# A nanobody against an Actinomycetes Zn-ribbon domain-containing OB-fold protein

Target sequence: MLLDDHPELMPPMTEANRPYWEGCNANELRLQCCSDCATWRFPESPICPNCLGSRSEWLAVSGEATVFSWVVMHQKYFAAVADQAPYLVAMVRLAEGPMMVTTLDIDPADLSIDQPVSLAFRRATATQQIPMFTAVSR

Starting nanobody, numbered sequentially along the chain: QVQLVESGGGLVQAGGSLRLSCVVSGSDISDALMGWYRQAPGKQRELVAAITSRGSTNYVDSVKGRFTISKDNAKKTVYLQMNSLKPEDTADYFCNLARRSLGGGNVWGQGTQVTVSS

Structure prediction before any mutation:
């Protein structure tokens, strides 16, 4: 389902996080990595949360993550996605440290905490992909 | 093409030490973020240690004070000195190279197994 007519349901797309969104269209999850201490961070910030340095590079993460928590959305809270209930909203922890909110393509009956998941992408609008995570078959 | 080859893994008793090496061919490493990740059976791959182009280092809490990442730009080699090893350090260890010139992408080694017995 495409969100072209519902831009309010997209996460903010700003000049400060442009590399993240460009990465998504290149099938990469690009996050900031501090040039001064190697701490990865998400969401974007001009200041490193570990060392307070201002220098960073936008680099692709491994795509490996684990499930931290999830909810199953049974109610039709938004008209634009009402046809998709029930669906998952999950928090994952990336191998590099940061956490992020995302969707999982996994049957809720098969989910467990700390389950390994892998990065994938889905089309959110005609011109923009967003990250999602899927089960690791191994 | 860029290739990473890890070596130095093996079997060691708890409390022992190992030094892992990662030799990079096809690229310099002076301007790259270099990292060591590990993956135990049935668990996710996790970042263990990283070293920036400027030589600054970071470690996951479980290895701080025991592991040291270092590099030699001239030899295109990254090291992981692992001291005071514990059975929970048992894993496959993977070297990783990341830089902007690869489109933000990563290059991985094939891994080297570390087994720590009691």
């Amino acid at each position: 389902m495409l969100l072209d007519d519902h831009p309010e349901l997209m996460p903010p797309m700003t000049e400060a996080n442009r590399p993240y969104w460009e990465g998504c269209n290149a099938n990469e999850l690009r996050l900031q990595c501090c040039s001064d201490c190697a701490t990865w961070r998400f969401p974007e910030s001009p200041i490193c949360p570990n060392c307070l340095g201002s220098r960073s590079e936008w680099l692709a993460v491994s795509g490996e993550a684990t499930v931290f928590s999830w909810v199953v959305m049974h109610q039709k809270y938004f008209a634009a996605v009402a046809d998709q209930a029930p669906y998952l909203v999950a928090m994952v922890r990336l191998a590099e440290g940061p956490m992020m909110v995302t969707t999982l393509d996994i049957d809720p009956a098969d989910l467990s905490i700390d389950q390994p998941v892998s990065l994938a992408f889905r089309r959110a609008t005609a011109t923009q992909q967003i990250p999602m995570f899927t089960a690791v078959s191994r | 093409q860029v290739q990473l080859v890890e070596s130095g893994g093996g079997l060691v008793q708890a409390g022992g030490s190992l030094r892992l090496s990662c030799v990079v061919s096809g690229s310099d490493i002076s301007d790259a973020l270099m990292g060591w990740y590990r993956q135990a059976p049935g668990k996710q791959r996790e970042l263990v240690a990283a070293i920036t182009s400027r030589g600054s280092t970071n470690y996951v809490d479980s290895v701080k004070g025991r592991f040291t990442i270092s590099k030699d730009n001239a030899k295109k080699t990254v090291y992981l000195q692992m001291n005071s090893l514990k059975p929970e350090d048992t894993a496959d260890y993977f070297c990783n190279l990341a830089r902007r010139s690869l489109g933000g992408g990563n290059v991985w080694g094939q891994g080297t197994q570390v087994t720590v017995s009691s």

Every structure and every rise or fall in binding below is a computational prediction, unconfirmed by measurement.

## The CDR loops and target C33, A38 and L59

Does S56N+T57L+R100F strengthen or weaken the complex with the target?

It greatly weakens predicted binding. Beforehand, binder S56 hydrogen-bonds to the backbone of target D36, while binder T57 and R100 only graze the surface. The mutant cannot be placed reliably, so the cause is unclear.

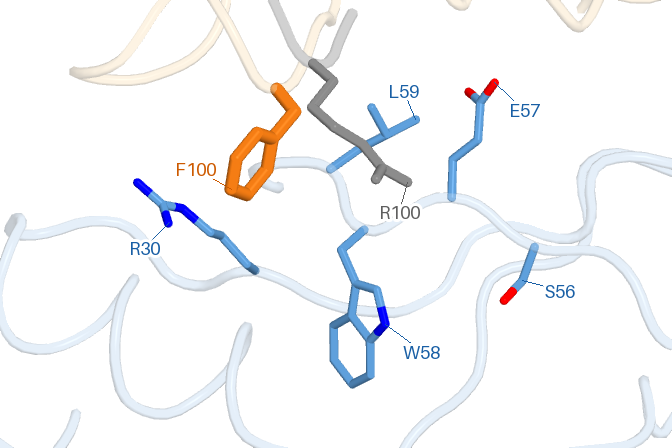
R100F near target E57, W58 and L59, with the old side chain gray, the new one orange and target residues blue. In every panel, a dashed line is a polar contact in that particular model; the description keeps to bonds found in a majority of the models.

What is the call on L33W+T52V+S56G+G103Y: keep, cut or indifferent?

Keep; predicted binding improves, and this becomes the working design. Binder W33 rests on target W40 and L59 but loses C33, and binder V52 sits against target A38 as threonine did. Binder positions 56 and 103 give up hydrogen bonds to target D36 and R30. These contacts do not explain the gain.

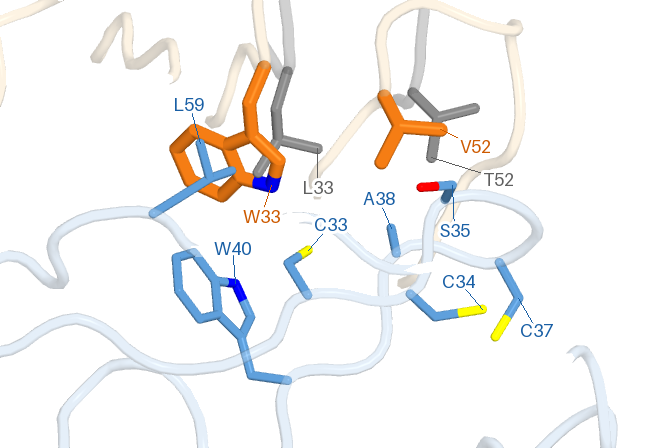
L33W and T52V beside target C33, A38, W40 and L59.

Should W33L+Y103G be a priority when choosing binders to make?

Yes; predicted binding rises, and both reversions join the working design. Binder L33 regains target C33, and the backbone of binder G103 bonds to target R30 again. Elsewhere, binder R45 gains a salt bridge with target E64. Only T52V+S56G now differs from the start, so that pair is beneficial in its own right.

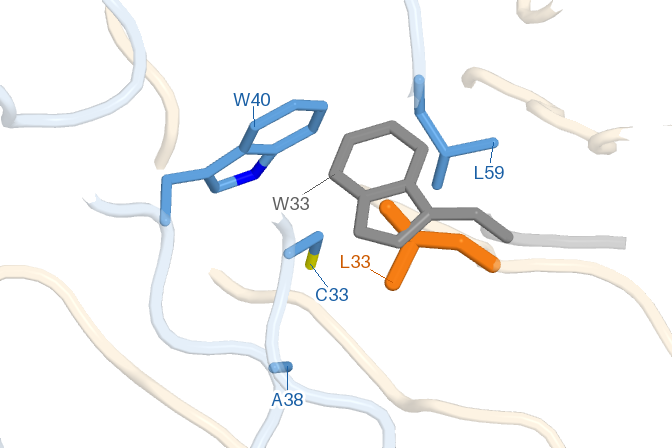
W33L among target C33, A38, W40 and L59.

Does L33E+R54Y+T57S+G103Q strengthen or weaken the complex?

It weakens the modelled complex sharply, leaving no dependable binding geometry. A charged glutamate probably suits the nonpolar patch of target C33, W40 and L59 less well than leucine, though the other mutations may contribute.

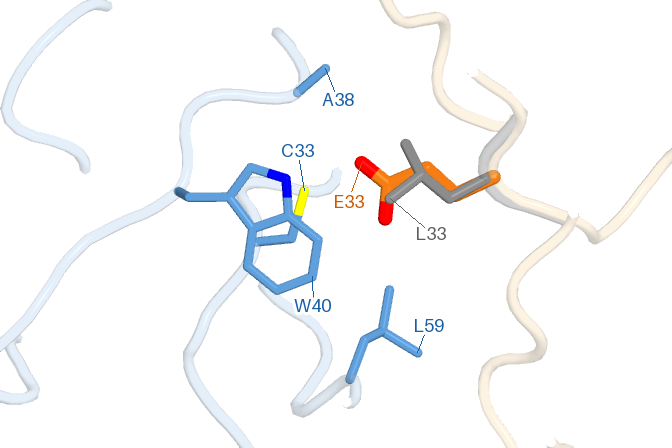
L33E, laid onto the earlier design's pose, near target C33, W40 and L59.

## CDR2 at target S35 and D36, and the neighboring CDR3 contacts

Is V52S+A98P+R99S one to keep, cut or treat with indifference?

Keep; computed binding improves, and all three mutations enter the working design. Where valine only packed, binder S52 hydrogen-bonds to the backbone of target S35 and D36, suggesting that a small hydroxyl group suits this loop. Binder R54 adds a backbone bond to target S35, and binder P98 settles against target L59, which alanine hardly reached. Binder position 99 stays peripheral. No single mutation can take the credit.

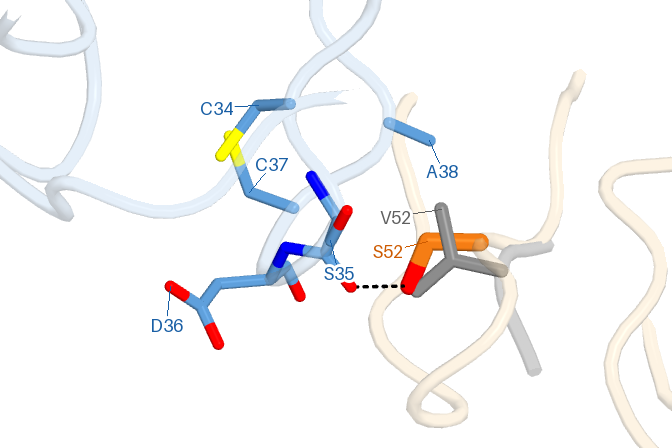
V52S beside target S35, D36 and A38.

Does S53E+S101W+G103K+N106I deserve priority?

No; predicted binding falls steeply. Binder I106 lies against target S62, but its hydrocarbon side chain cannot replace asparagine's hydrogen bonds to the backbone of target A60 and V61. Binder K103 loses glycine's bond to target E28, and binder W101 finds no lasting partner. Binder E53 bonds to target S35 but brings negative charge close to target E57. Lost bonds and repulsion plausibly add up.

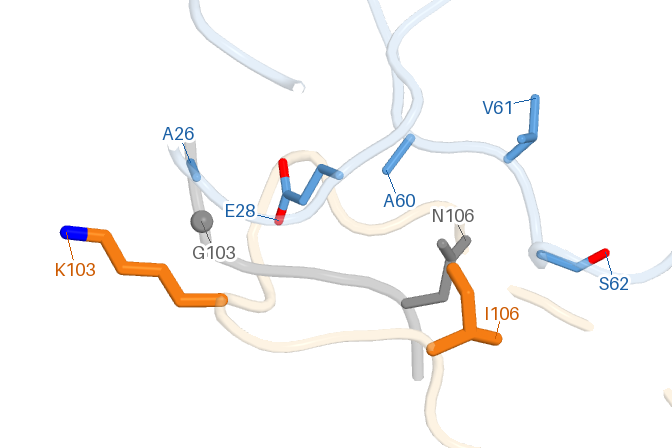
N106I and G103K near target E28, A60, V61 and S62.

Does S52P+R54K tighten or loosen the complex?

It loosens it, according to the prediction. Binder P52 touches target D36, C37 and A38 but has no hydroxyl to make serine's hydrogen bonds. Binder K54 keeps the backbone bond to target S35 while losing arginine's salt bridge with target D36. Either loss could matter.

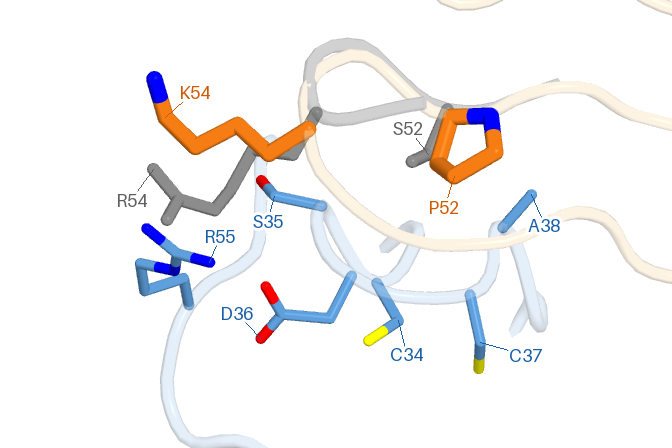
S52P and R54K near target S35, D36, A38 and R55.

What is the call on D31E+S52T+G56Y+N106G: keep, cut or indifferent?

Cut; expected binding is far worse, and the new contacts cannot be trusted. Glycine at binder position 106 removes the amide that bonded to target A60 and V61. Tyrosine may also crowd the spot where binder G56 met the backbone of target D36.

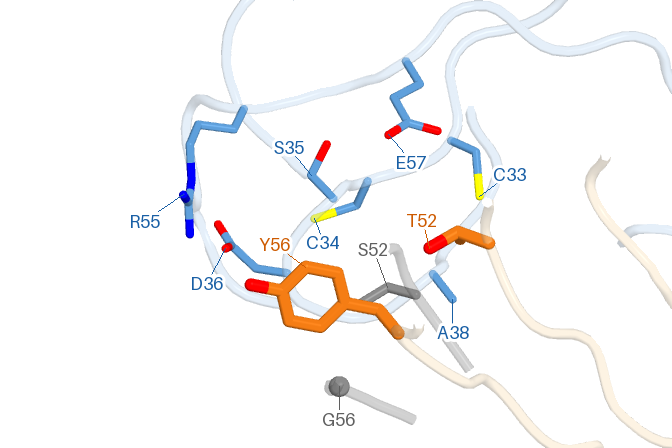
S52T and G56Y near target S35, D36 and A38.

## Nonpolar contacts and nearby charges

Should L33E+R54L+L102D move up the list to be made?

No; modelled binding drops heavily. Binder E33 still touches target C33 and L59, but sits near the like charge of target E57. Binder L54 cannot form the salt bridge with target D36, and binder D102 abandons leucine's packing against target E22, A26 and R30. Both new acids seem poorly matched to sites where leucine fits.

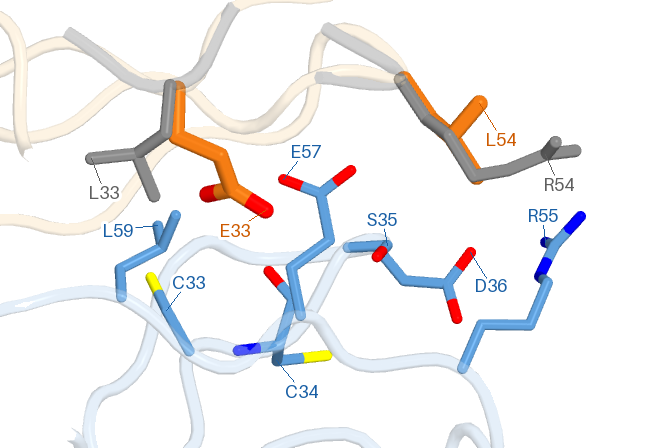
L33E and R54L near target C33, D36, E57 and L59.

Does L33Y+S53D+R54Y+G56K strengthen or weaken the complex?

It weakens predicted binding severely, and no reliable arrangement emerges. Possible causes include losing the charge of binder R54 beside target D36 and adding bulk at binder positions 33 and 56.

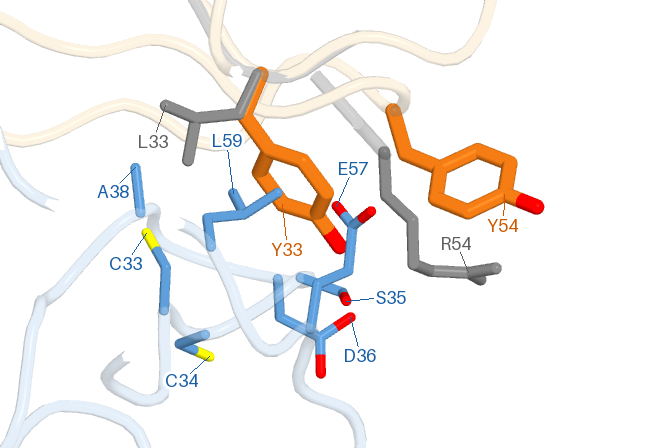
L33Y and R54Y, laid onto the earlier design's pose, near target C33, S35, D36 and L59.

## CDR3 and CDR2 along the target backbone

Keep, cut or indifferent: where does S52T+P98A+N106T belong?

Cut; predicted binding worsens. Binder T52 keeps the hydrogen bond to target S35 but not D36, and binder R54 and G56 lose their backbone bonds to that loop. Binder A98 still meets target L59. Binder T106 rests against target A60 without asparagine's hydrogen bonds, perhaps because its polar group has a shorter reach.

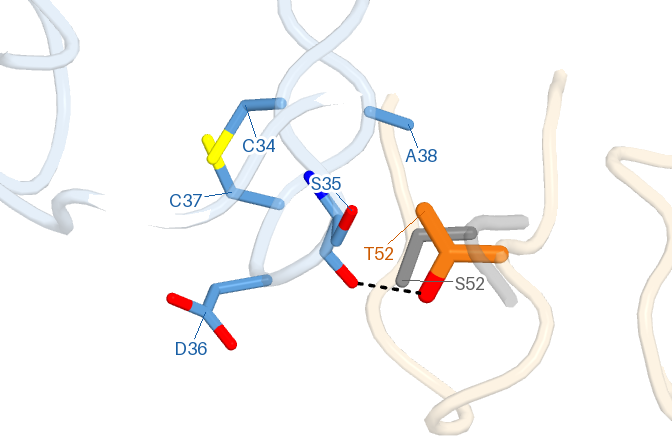
S52T beside target S35, D36 and A38.

Is S99Y+G105R worth prioritizing?

No; computed binding falls a long way. Binder Y99 gains packing against target L59, but binder R105 loses glycine's backbone bond to target E28. Binder R100 also loses its bond to target R30, and binder L102 leaves target E22 and A26. The larger side chains may disturb the way CDR3 lies on the target.

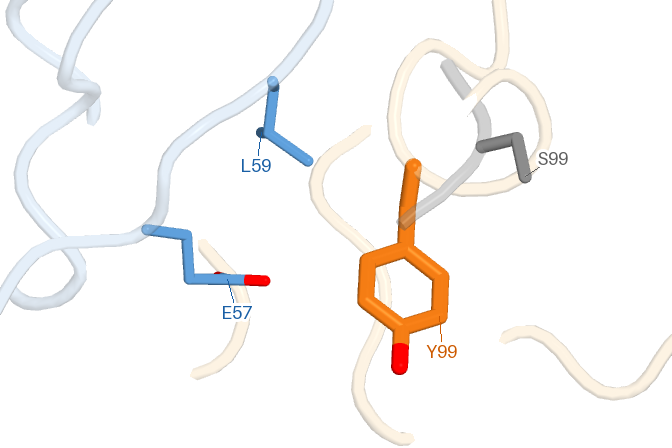
S99Y near target E57 and L59.

Does D28T+S52T strengthen or weaken the complex?

It does neither; predicted binding is about the same, and the working design stays as it is. Binder position 28 has no stable contact before or after. Binder T52 again bonds to target S35 but not D36, and the backbone bonds from binder R54 and G56 again disappear. Those bonds therefore look dispensable, which points to P98A, N106T or both as the cost in S52T+P98A+N106T.

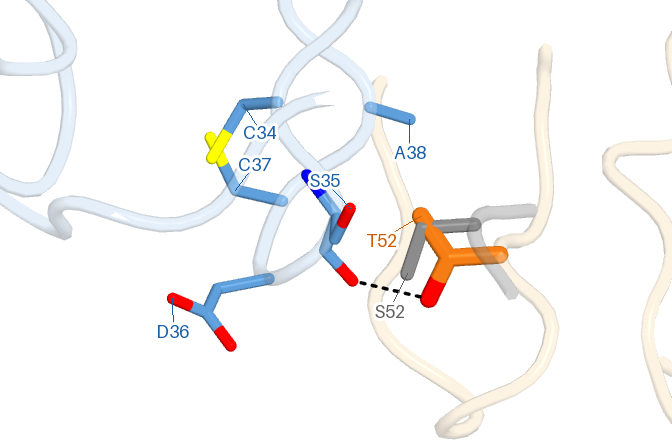
S52T against the target stretch from C34 to A38.

## Side chains around target S35 to T39

What is the verdict on A50V+S52G+S53R+N58Y: keep, cut or indifferent?

Cut; modelled binding is much worse. Binder V50 and R53 gain packing against target A38 and E57, respectively. However, binder G52 loses serine's hydrogen bonds, and binder Y58 loses asparagine's bond to target T39. In the framework, binder L47 no longer bonds to target A95. The added packing apparently cannot compensate.

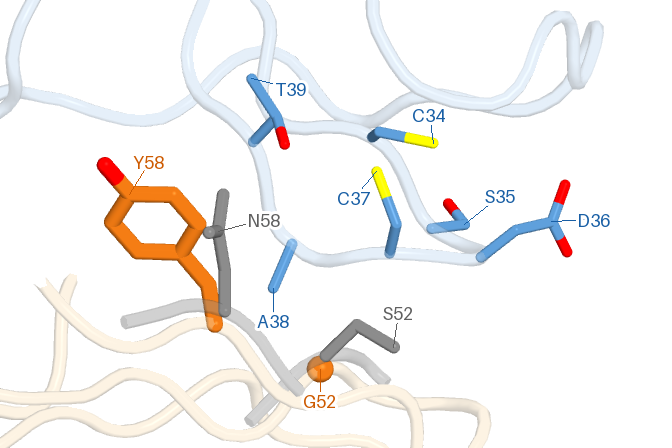
S52G and N58Y near target S35, D36, A38 and T39.

Should S52T+R54K+N106G be given priority?

No; expected binding falls sharply. Binder T52 still bonds to target S35, but binder K54 loses arginine's hold on target S35 and D36 while staying near the positive target R55. Binder G106 makes no lasting contact. Since S52T appears tolerable alongside D28T, the other two mutations are the likelier causes.

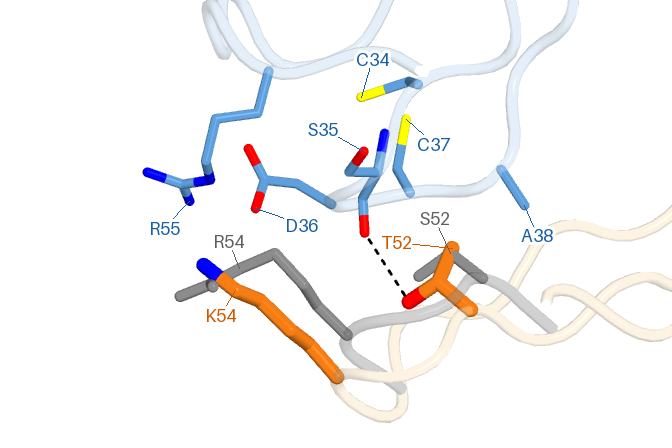
S52T and R54K near target S35, D36 and R55.

Does S52M+G56L+L102K+N106K strengthen or weaken the complex?

It weakens the predicted complex greatly, and the nanobody's placement becomes uncertain. Larger residues at binder positions 52 and 56 may crowd target S35 and D36, while the lysines replace a packing leucine and a hydrogen-bonding asparagine. Their separate effects are unknown.

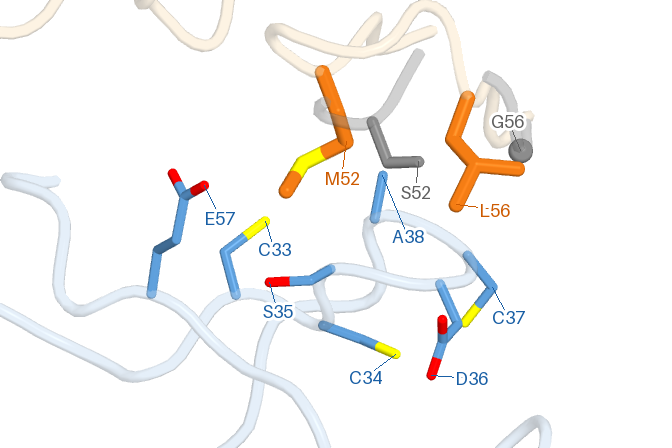
S52M and G56L near target S35, D36 and A38.

## What this target wants from a binder

The best design overall is the working design reached with V52S+A98P+R99S. It differs from the start by T52S+S56G+A98P+R99S and is predicted to bind far better, with a confidently modelled interface.

Final sequence: QVQLVESGGGLVQAGGSLRLSCVVSGSDISDALMGWYRQAPGKQRELVAAISSRGGTNYVDSVKGRFTISKDNAKKTVYLQMNSLKPEDTADYFCNLPSRSLGGGNVWGQGTQVTVSS

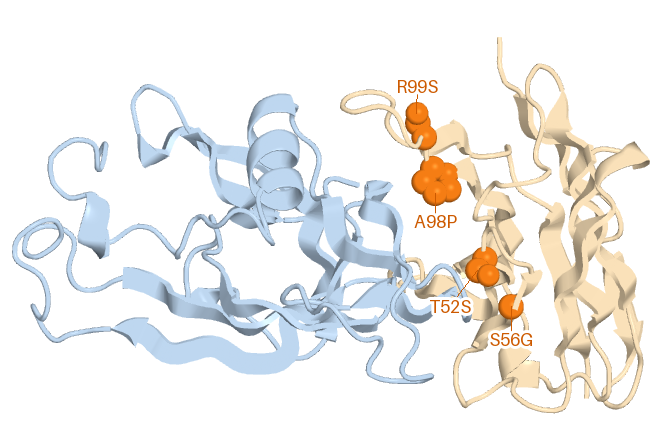
The whole final complex, with the target pale blue, the binder pale orange and side chains that differ from the start as orange spheres.

In CDR2, the predictions favor small residues against the target's S35–D36 loop: serine at binder position 52, with threonine apparently tolerated, and glycine at 56. They also favor binder R54 for its salt bridge with target D36, and binder N58 for its hydrogen bond to target T39.

Nonpolar packing comes from binder L33 and P98 around target L59, and from binder L102 against target E22, A26 and R30. The binder's glycines at 103 to 105 offer their backbone to target E28, while the amide of binder N106 bonds to target A60 and V61. Binder framework residues Y37, Q44, R45, L47 and W108 also carry the interface, though no alternatives are tested there.

The predictions disfavor designs that put acids at binder positions 33, 53 or 102, add bulk at 56 or within the glycine run, or replace R54, N58 or N106. Each of these lessons is inferred from mutations made in combination.